A tyrosine on a helix sat at the heart of this site, with both chains of an antibody Fv gathered around it. It belonged to our target, a DUF4261 domain-containing protein from Gammaproteobacteria.

The target sequence: MTMLFYGFDKYEVEGVAGVWMRTYGAQAYGLPDFAALAEGHHEGERYSGVFNNILAYLRQSGAAMAAGHTMQIGETTYMKLREPAENEYYLQGPGTTLVAELIESDQVNH

The starting antibody: VH: EVQLQQFGAELVKPGASVKISCKASGYTFDDYAMDWVKQSHGKSLEWIGDIFADLGIIVYNQKFKGKATLTVDKSSSTAYMELRSLTSEDTAIYYCAREYNSGLDHWGQGTSVTVSS VL: DIVMTQSPSSLSVSAGEKVTMSCKSSQSLLLAGTKKDSLAWYQQKPGQPPKLLISGASDRASGVPDRFTGSGSGTDFTLTISSVQAEDLAVYYCQNVFLSRRTFGAGTKLELK

A model of the two together, with the target as the first chain:
């Protein structure tokens, strides 16, 4: 399995509660970068694990990921992807960036 | 040699559930996504979803959320799909297939599910 | 949903002839930041599961003869068989490989005269 070299950033934005967690450099491999707004820096480490798994999935499967797509990452936890909002200019980068939002299913999928 | 073993037939009643299996061999099961595809008689193929066991990722076609549940047993290299609340519209052949590099590169022989009263 | 439209629905040709078949998607399969269209082609013979022919719109799968060629980009894709052989009698399906919206076309049936 070929290694991917990409980074993770955590930063706060004036006027936005929480900590942005994002990848950078995945575009060098033809993959999107991911971002999520975490409640705090500790929660941000959770997102780094999730993003690592998503990037590994995309690389191995070759599936294309875009805004509006969803995936299940826990028993009742799903992740939905969107494009950065227009006012989220601080998420812009050289390639595609997708914002990940956690949602809870109100259905049991077992 | 990569092989995906499915059993050939299930006969079930409307409203019931069925769980069908796909046993993989000839490769490292945990390193690949397993996809499920429906083919109704006289109709095209429909992608149901996939599961990547080692990464804990499951992706569903929105049409099949609530209908299908994908699981794996890594110790037996077996993928499962459960279909619930069966109706006549669920009568079809169901394939498992390994996903790699933007394609379903190996397929099982399919399990025929027939829903009849 | 992404609609995949295949044409023609069937073809009848003589062995050795060149055939082409079309697959059109309702939206571009070439996403920003990627270099390959997210499209695959499959061959399905009667009583058999589908078999992967082409991934990434143009990349032949292992063991697929070079008479099979995938081409096209964006929304318009073509599968070409340069010299049809008897074993090529099948239905051919295209598929987009978008994450949660992967859909197949209705298929093109290839028959020999």
């Amino acid at each position: 399995m070929t290694m991917l070299f990409y980074g993770f950033d955590k930063y706060e934005v004036e006027g936005v509660a929480g900590v942005w967690m994002r990848t950078y450099g995945a575009q060098a491999y033809g993959l999107p970068d991911f971002a999520a707004l975490a409640e705090g820096h500790h929660e941000g480490e959770r997102y780094s694990g999730v993003f690592n798994n998503i990037l590994a999935y995309l690389r191995q499967s070759g599936a294309a990921m875009a805004a509006g797509h969803t995936m299940q990452i826990g028993e009742t936890t799903y992740m939905k992807l969107r494009e950065p909002a227009e006012n989220e200019y601080y998420l812009q980068g050289p390639g595609t960036t997708l914002v990940a939002e956690l949602i809870e299913s109100d259905q049991v999928n077992h | 040699e990569v092989q995906l073993q499915q059993f050939g037939a299930e006969l079930v009643k409307p409203g019931a559930s069925v769980k069908i299996s796909c046993k993989a061999s000839g490769y490292t099961f945990d390193d690949y996504a397993m996809d499920w595809v429906k083919q109704s008689h006289g109709k095209s193929l429909e992608w149901i979803g996939d599961i990547f066991a080692d990464l804990g990722i499951i992706v569903y076609n929105q049409k099949f959320k609530g209908k299908a549940t994908l699981t794996v047993d890594k110790s037996s290299s077996t993928a499962y799909m459960e279909l619930r609340s069966l109706t006549s519209e669920d009568t079809a052949i169901y394939y498992c297939a390994r996903e790699y590099n933007s394609g379903l590169d190996h397929w099982g022989q399919g399990t025929s599910v027939t829903v009849s009263s | 949903d992404i609609v995949m439209t295949q044409s023609p629905s069937s073809l009848s040709v003589s062995a050795g002839e060149k055939v082409t078949m079309s697959c059109k998607s309702s939206q571009s399969l070439l996403l920003a930041g990627t270099k390959k269209d997210s499209l695959a082609w499959y061959q399905q013979k009667p009583g058999q599961p589908p078999k992967l022919l082409i991934s990434g719109a143009s990349d032949r799968a292992s063991g697929v003869p070079d008479r099979f060629t995938g081409s096209g980009s964006g929304t318009d894709f073509t599968l070409t068989i340069s010299s049809v052989q008897a074993e090529d009698l099948a239905v051919y399906y295209c598929q987009n490989v978008f994450l949660s919206r992967r859909t197949f076309g209705a298929g093109t049936k290839l028959e020999l005269k």

Every structure here was predicted, and every verdict on binding was computed from those structures rather than measured. Numbering runs sequentially along each chain, with H: and L: marking the antibody's heavy and light chains and target residues left unprefixed.

Our tyrosine, Y57, hydrogen-bonded to H:D50 and L:R102 and lay against H:F52, H:L55, H:I57 and L:L99. Nearby, backbone paired with backbone: CDR-H3 with Q60 and S61, CDR-L3 with A64, and CDR-H2 with Q72. Each candidate was made from the best design so far, which I'll call the template.

## Candidate 1

With H:I57→M/L:S38→T, the predicted interaction with the target suffered badly. H:I57 had nestled among N53, I54, Y57 and M71, while L:S38 had only grazed A64. The candidate could not be placed reliably. Flexible methionine may have fitted that patch less well than branched isoleucine, but neither edit was tested alone.

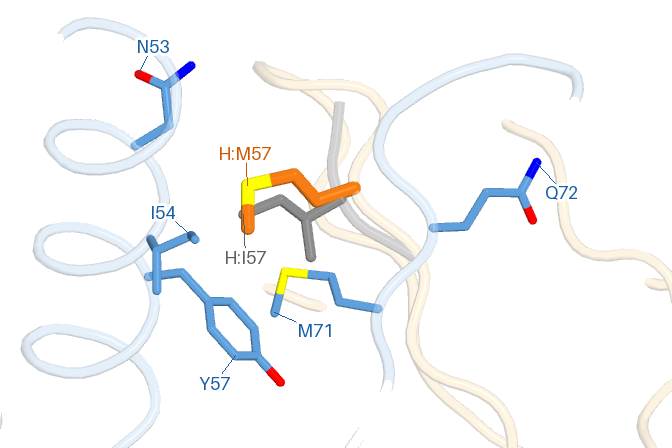
H:I57→M, with the old side chain in gray, the new one in orange, and target residues N53, I54, Y57, M71 and Q72 in blue. The close-ups each come from a single predicted structure, whose polar contacts are dashed; the text goes by what most predictions agree on, which may be fewer bonds.

## Candidate 2

The L:G33→S/L:L99→T change decreased the antibody's predicted affinity. L:S33 gained a hydrogen bond to the backbone of G30. But where L:L99 had touched Y57, M65, H69 and M71 and paired with the A64 backbone, threonine kept only H69. H:N101 also lost its bond to S61. The lost hydrophobic packing probably outweighed the gain.

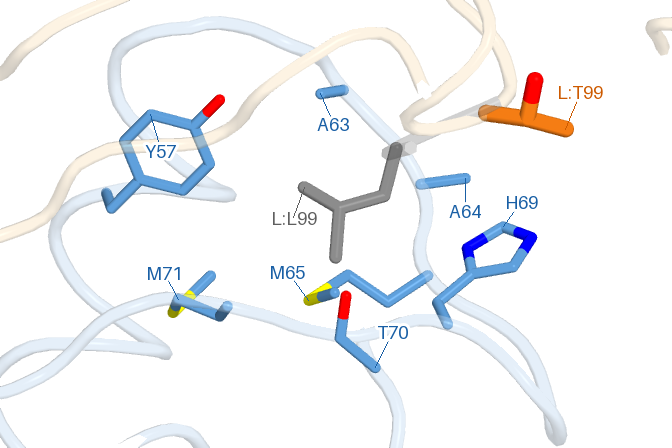
L:L99→T among Y57, A64, M65, H69 and M71.

## Candidate 3

With H:G56→S/L:V97→D in place, modelled binding was far weaker than for the template. H:G56 had skimmed Q72 and I73, and L:V97 had shared a backbone hydrogen bond with A64. No trustworthy complex emerged. One possible cause was the cost of stripping water from a charged aspartate beside that backbone pairing.

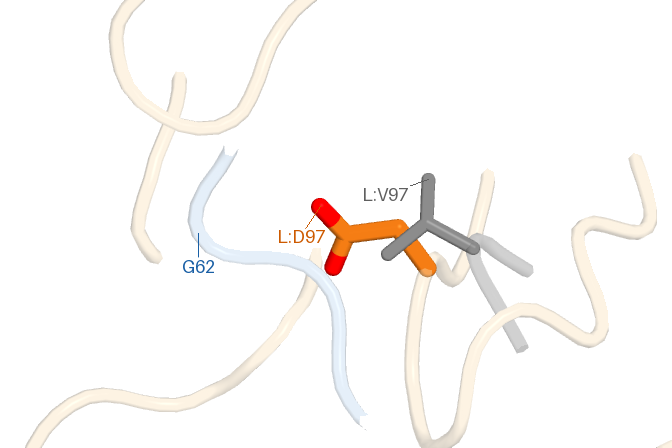
L:V97→D with the target's G62.

## Candidate 4

Carrying H:I57→A/H:N101→Y, the computed complex appeared far less stable than the template, and its geometry was uncertain. Alanine removed most of the side chain that had met I54, Y57 and M71, while tyrosine added bulk where the H:N101 backbone had bonded to Q60 and S61. Either could have been responsible.

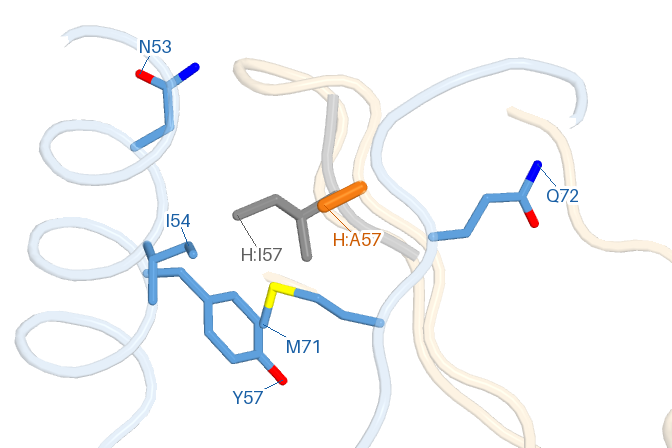
H:I57→A, laid onto the template's pose, near N53, I54, Y57 and M71.

## Candidate 5

H:D31→G/H:F52→P brought a large loss in predicted affinity. H:D31 had bonded to Q60 through its backbone, and the H:F52 ring had rested on Y57 and Q60. There was no dependable new structure to inspect, but proline took away that ring and may also have distorted CDR-H2.

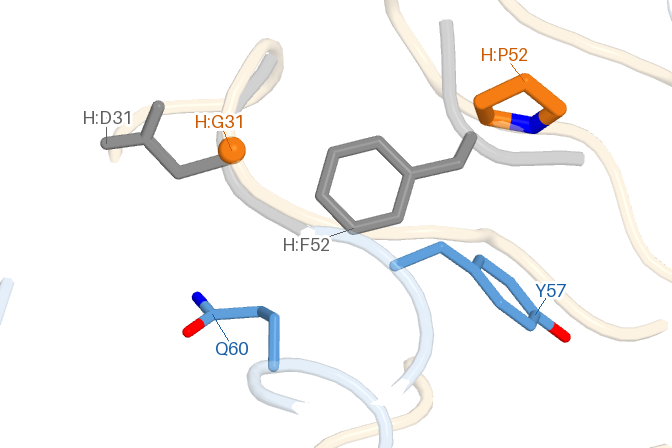
H:D31→G/H:F52→P, laid onto the template's pose, beside Y57 and Q60.

## Candidate 6

In modelled binding, H:A33→I/L:G33→Q outperformed the template, and both edits were carried forward. H:A33 had scarcely reached Y57, whereas isoleucine pressed against Y57, Q60 and S61. L:Q33 made only glancing contacts around G30. Elsewhere, H:E99 gained a hydrogen bond to S61, while H:L55 and H:I57 gave up some contacts. Filling space beside the helix seemed the likeliest benefit, though the paired edits left the credit unsettled.

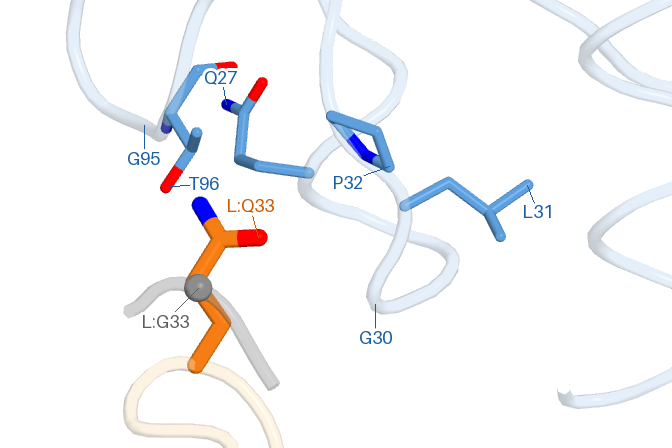
L:G33→Q near Q27, G30, L31, P32, G95 and T96.

## Candidate 7

The predicted interaction suffered with L:L99→N. Leucine had lain against Y57, M65, H69 and M71, its backbone bonded to A64 and H69. Asparagine merely brushed A64 and H69, and the bonds from H:E99 and H:N101 to S61 went too. Because this edit came alone, we can infer that the methionine-lined patch preferred a hydrocarbon to a polar amide of similar size.

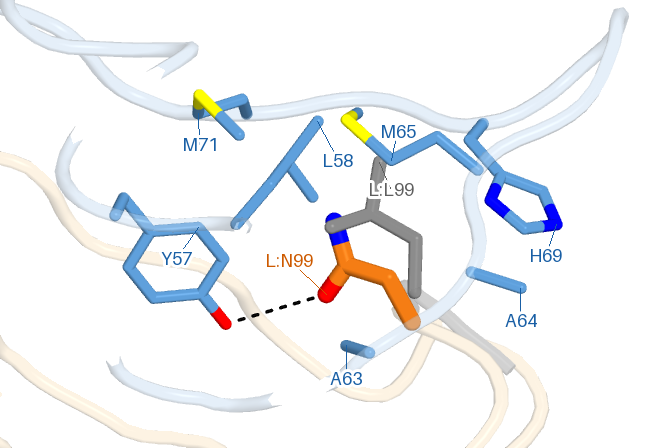
L:L99→N among Y57, A64, M65, H69 and M71.

## Candidate 8

The H:D50→V/H:D54→F change sharply decreased computed affinity, leaving no reliable arrangement of the partners. H:D50 had hydrogen-bonded to Y57, which valine's side chain could not do, and H:D54 had made no consistent contact. Depriving the tyrosine of a polar partner was a plausible cause, although the new phenylalanine might also have disturbed the loop.

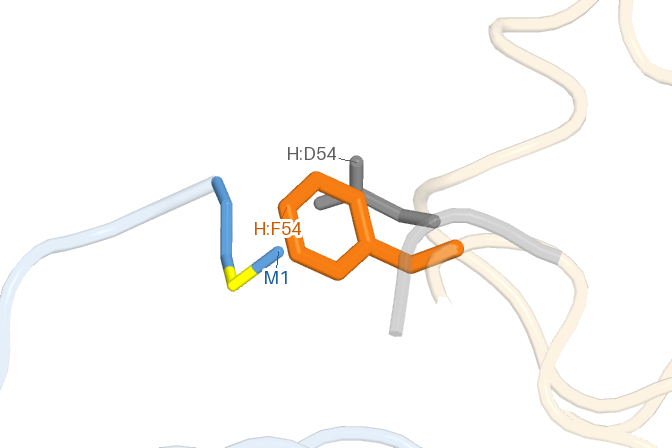
H:D54→F, laid onto the template's pose, with the target's M1.

## Candidate 9

With H:I33→V/L:S100→G in place, binding was predicted to be much weaker, and no convincing complex formed in the model. H:I33 had covered Y57, Q60 and S61, while L:S100 had lightly touched H69 and T70. Valine may have fallen short of the helix, or glycine may have made CDR-L3 too flexible.

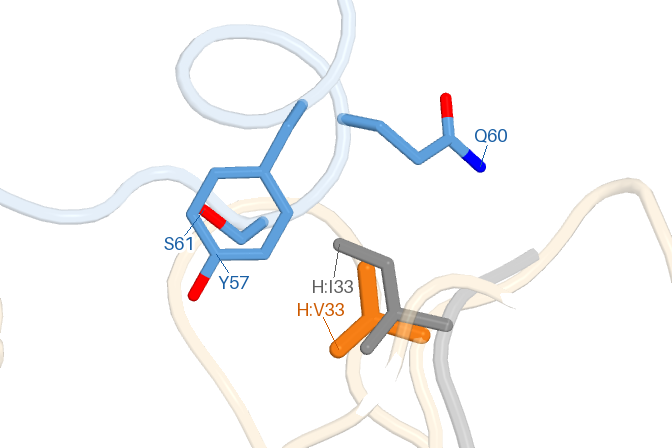
H:I33→V beside Y57, Q60 and S61.

## Candidate 10

Carrying H:N101→P/L:F98→L, the modelled complex appeared less stable than the template. The backbone bonds from H:N101 to Q60 and S61 vanished, consistent with proline's rigid ring and missing amide hydrogen, and neighbouring CDR-H3 contacts went with them. Meanwhile, L:L98 hardly reached A64, where phenylalanine had leaned on both A64 and H69. Both losses may have mattered.

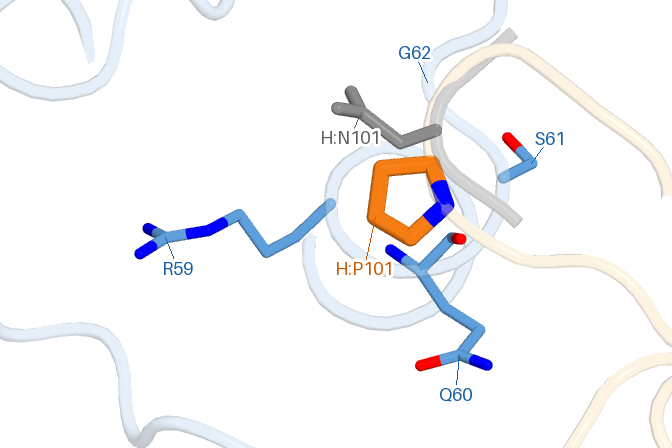
H:N101→P alongside R59, Q60, S61 and G62.

## Candidate 11

H:I58→D alone produced a large loss in predicted affinity. Isoleucine had paired backbones with Q72 and also packed against it; with aspartate, the antibody's placement became uncertain. Aspartate had the same backbone atoms to offer, so the side chain probably mattered, through its packing or through isoleucine's preference for an extended strand.

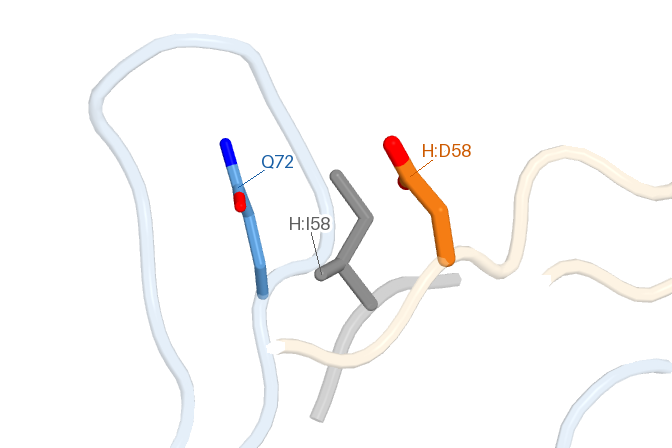
H:I58→D next to Q72.

## Candidate 12

In computed binding, H:E99→F/L:S100→I outperformed the template and replaced it. The antibody shifted on the target. Where L:S100 had been marginal, isoleucine met Y57, A63, M65 and H69 and paired with the A64 backbone, as L:F98 now did too. H:F99 stayed against S61 without glutamate's hydrogen bond, and H:N101 lost its bonds to Q60 and S61. The new CDR-L3 grip may have more than repaid those losses, though neither edit was isolated.

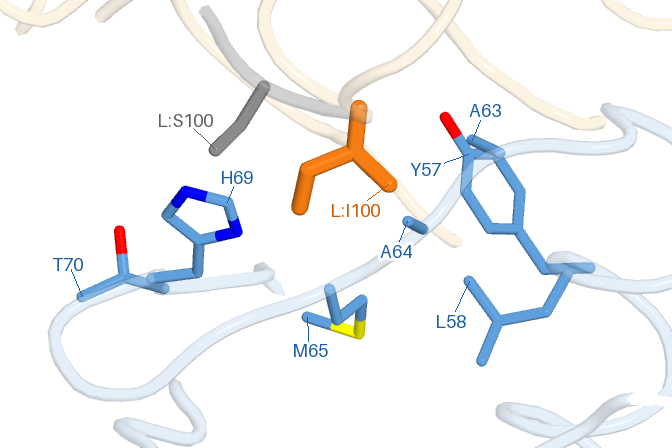
L:S100→I, with the old binder laid onto the new pose, among Y57, A63, A64, M65 and H69.

## Candidate 13

The modelled interaction suffered greatly with H:L55→R/H:V59→L. Arginine kept leucine's contact with N53, added a hydrogen bond to it and reached A56. However, H:V59 had touched both Y57 and M71, and its replacement kept only Y57. The H:K65 bond to T70 and some CDR-L3 packing also disappeared. A new hydrogen bond apparently could not offset a poorer fit elsewhere.

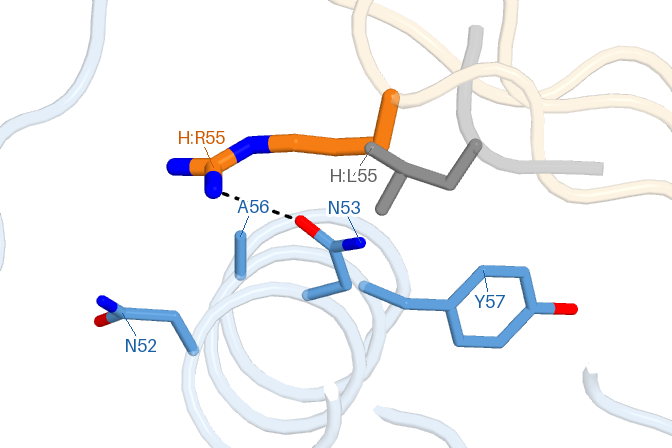
H:L55→R near N52, N53, A56 and Y57.

## Candidate 14

The H:F52→G/H:F99→S change steeply decreased expected affinity. Glycine kept none of the ring's contact with Y57 and Q60, and serine only skirted S61, where H:F99 had rested. H:L55 rearranged along the helix, and H:K65 let go of T70. Removing both aromatic rings probably left the helix poorly covered.

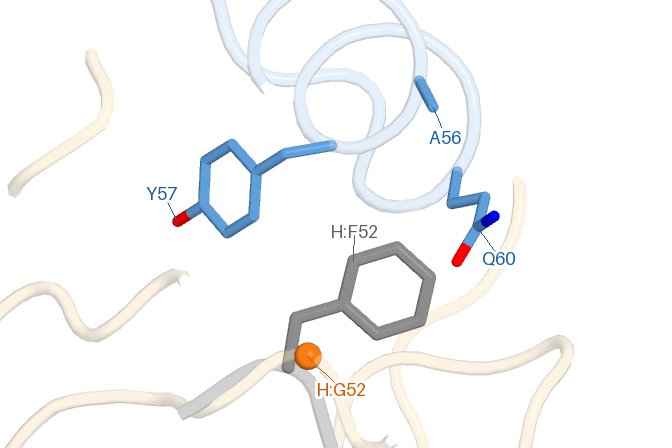
H:F52→G beside A56, Y57 and Q60.

## Candidate 15

With H:I33→L/H:I57→V in place, predicted binding was about the same, so the template stayed. Leucine covered Y57, Q60 and S61 just as isoleucine had, and valine lost N53 but held Y57 and M71. Both positions seemed to tolerate a similar aliphatic side chain that preserved the central packing.

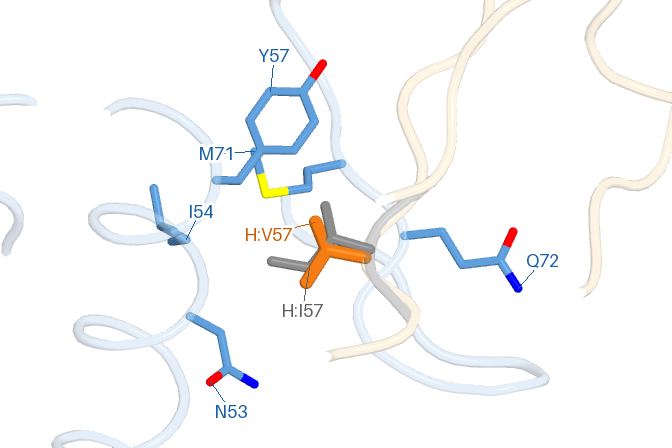
H:I57→V among N53, I54, Y57, M71 and Q72.

## Candidate 16

Carrying L:L99→S, the predicted complex appeared more stable, and this became the template. Recall that polar threonine and asparagine had fared poorly here. Since then, though, L:I100 had taken over the M65 patch, leaving L:L99 against only A64 and H69. Serine made little contact itself, but L:R101 gained a hydrogen bond to the G68 backbone. Trimming a now redundant leucine may have let the loop settle.

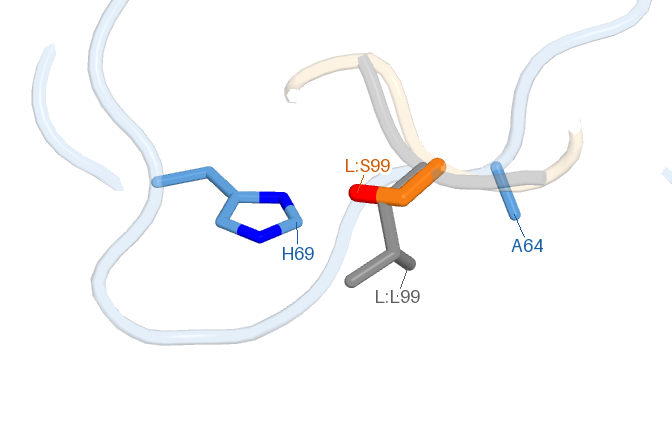
L:L99→S beside A64 and H69.

## Candidate 17

L:S38→M/L:F98→Y gave a loss in computed affinity. Methionine settled against G62, which serine had only grazed, and tyrosine kept phenylalanine's packing and backbone bond with A64. The contacts did not explain the decline.

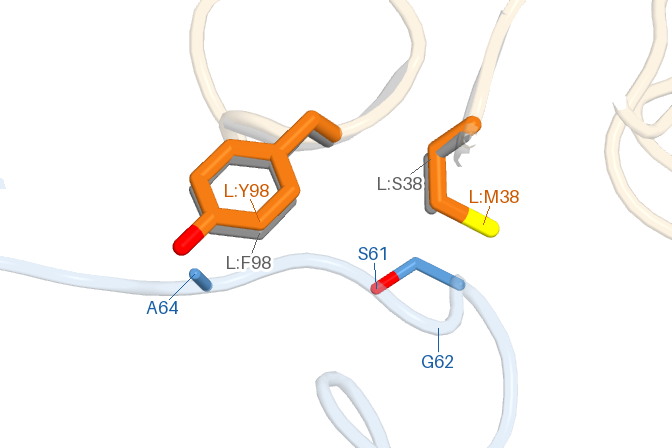
L:S38→M/L:F98→Y near S61, G62 and A64.

## What the predictions favored

Candidate 16 was the best design overall, carrying H:A33→I/H:E99→F/L:G33→Q/L:L99→S/L:S100→I. Its predicted binding was far better than that of the starting antibody, with moderate confidence in the modelled interface.

Its sequence: VH: EVQLQQFGAELVKPGASVKISCKASGYTFDDYIMDWVKQSHGKSLEWIGDIFADLGIIVYNQKFKGKATLTVDKSSSTAYMELRSLTSEDTAIYYCARFYNSGLDHWGQGTSVTVSS VL: DIVMTQSPSSLSVSAGEKVTMSCKSSQSLLLAQTKKDSLAWYQQKPGQPPKLLISGASDRASGVPDRFTGSGSGTDFTLTISSVQAEDLAVYYCQNVFSIRRTFGAGTKLELK

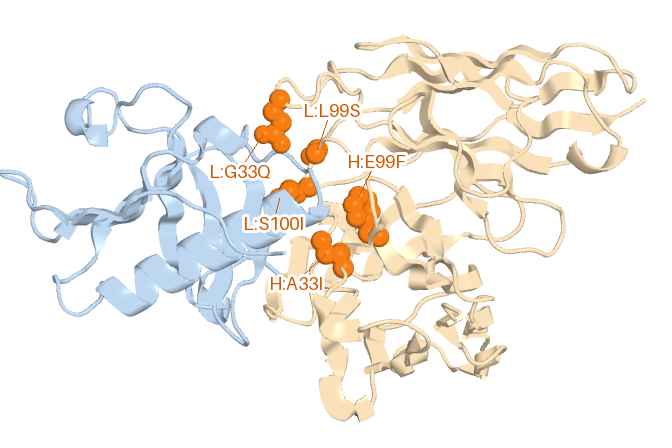
The whole final complex, with the target in pale blue, the binder in pale orange and the side chains that differ from the start as orange spheres.

So what did this target want? Around Y57, the predictions favored a hydrophobic collar with a polar partner: isoleucine or leucine at H:33, an aromatic ring at H:52, isoleucine or valine at H:57, valine at H:59, and H:D50 supplying the hydrogen bond. H:F99 continued the packing to S61. Most of these preferences came from paired edits, so each is tentative.

Beyond the helix, they favored backbone pairing, from H:I58 to Q72 and from L:F98 and L:I100 to A64, together with a branched hydrophobic side chain against M65 and H69. Once L:I100 supplied that side chain, a small serine suited L:99. Hydrogen bonds from H:K65 to T70, L:R101 to G68, and L:Q33 to Y29 and G30 completed the rim.

The predictions argued against aspartate at H:58, against stripping side chains from the collar around Y57, and against putting a polar residue at whichever CDR-L3 position faced M65. That position changed when the antibody shifted, so check what a residue touches in the current template before choosing its chemistry.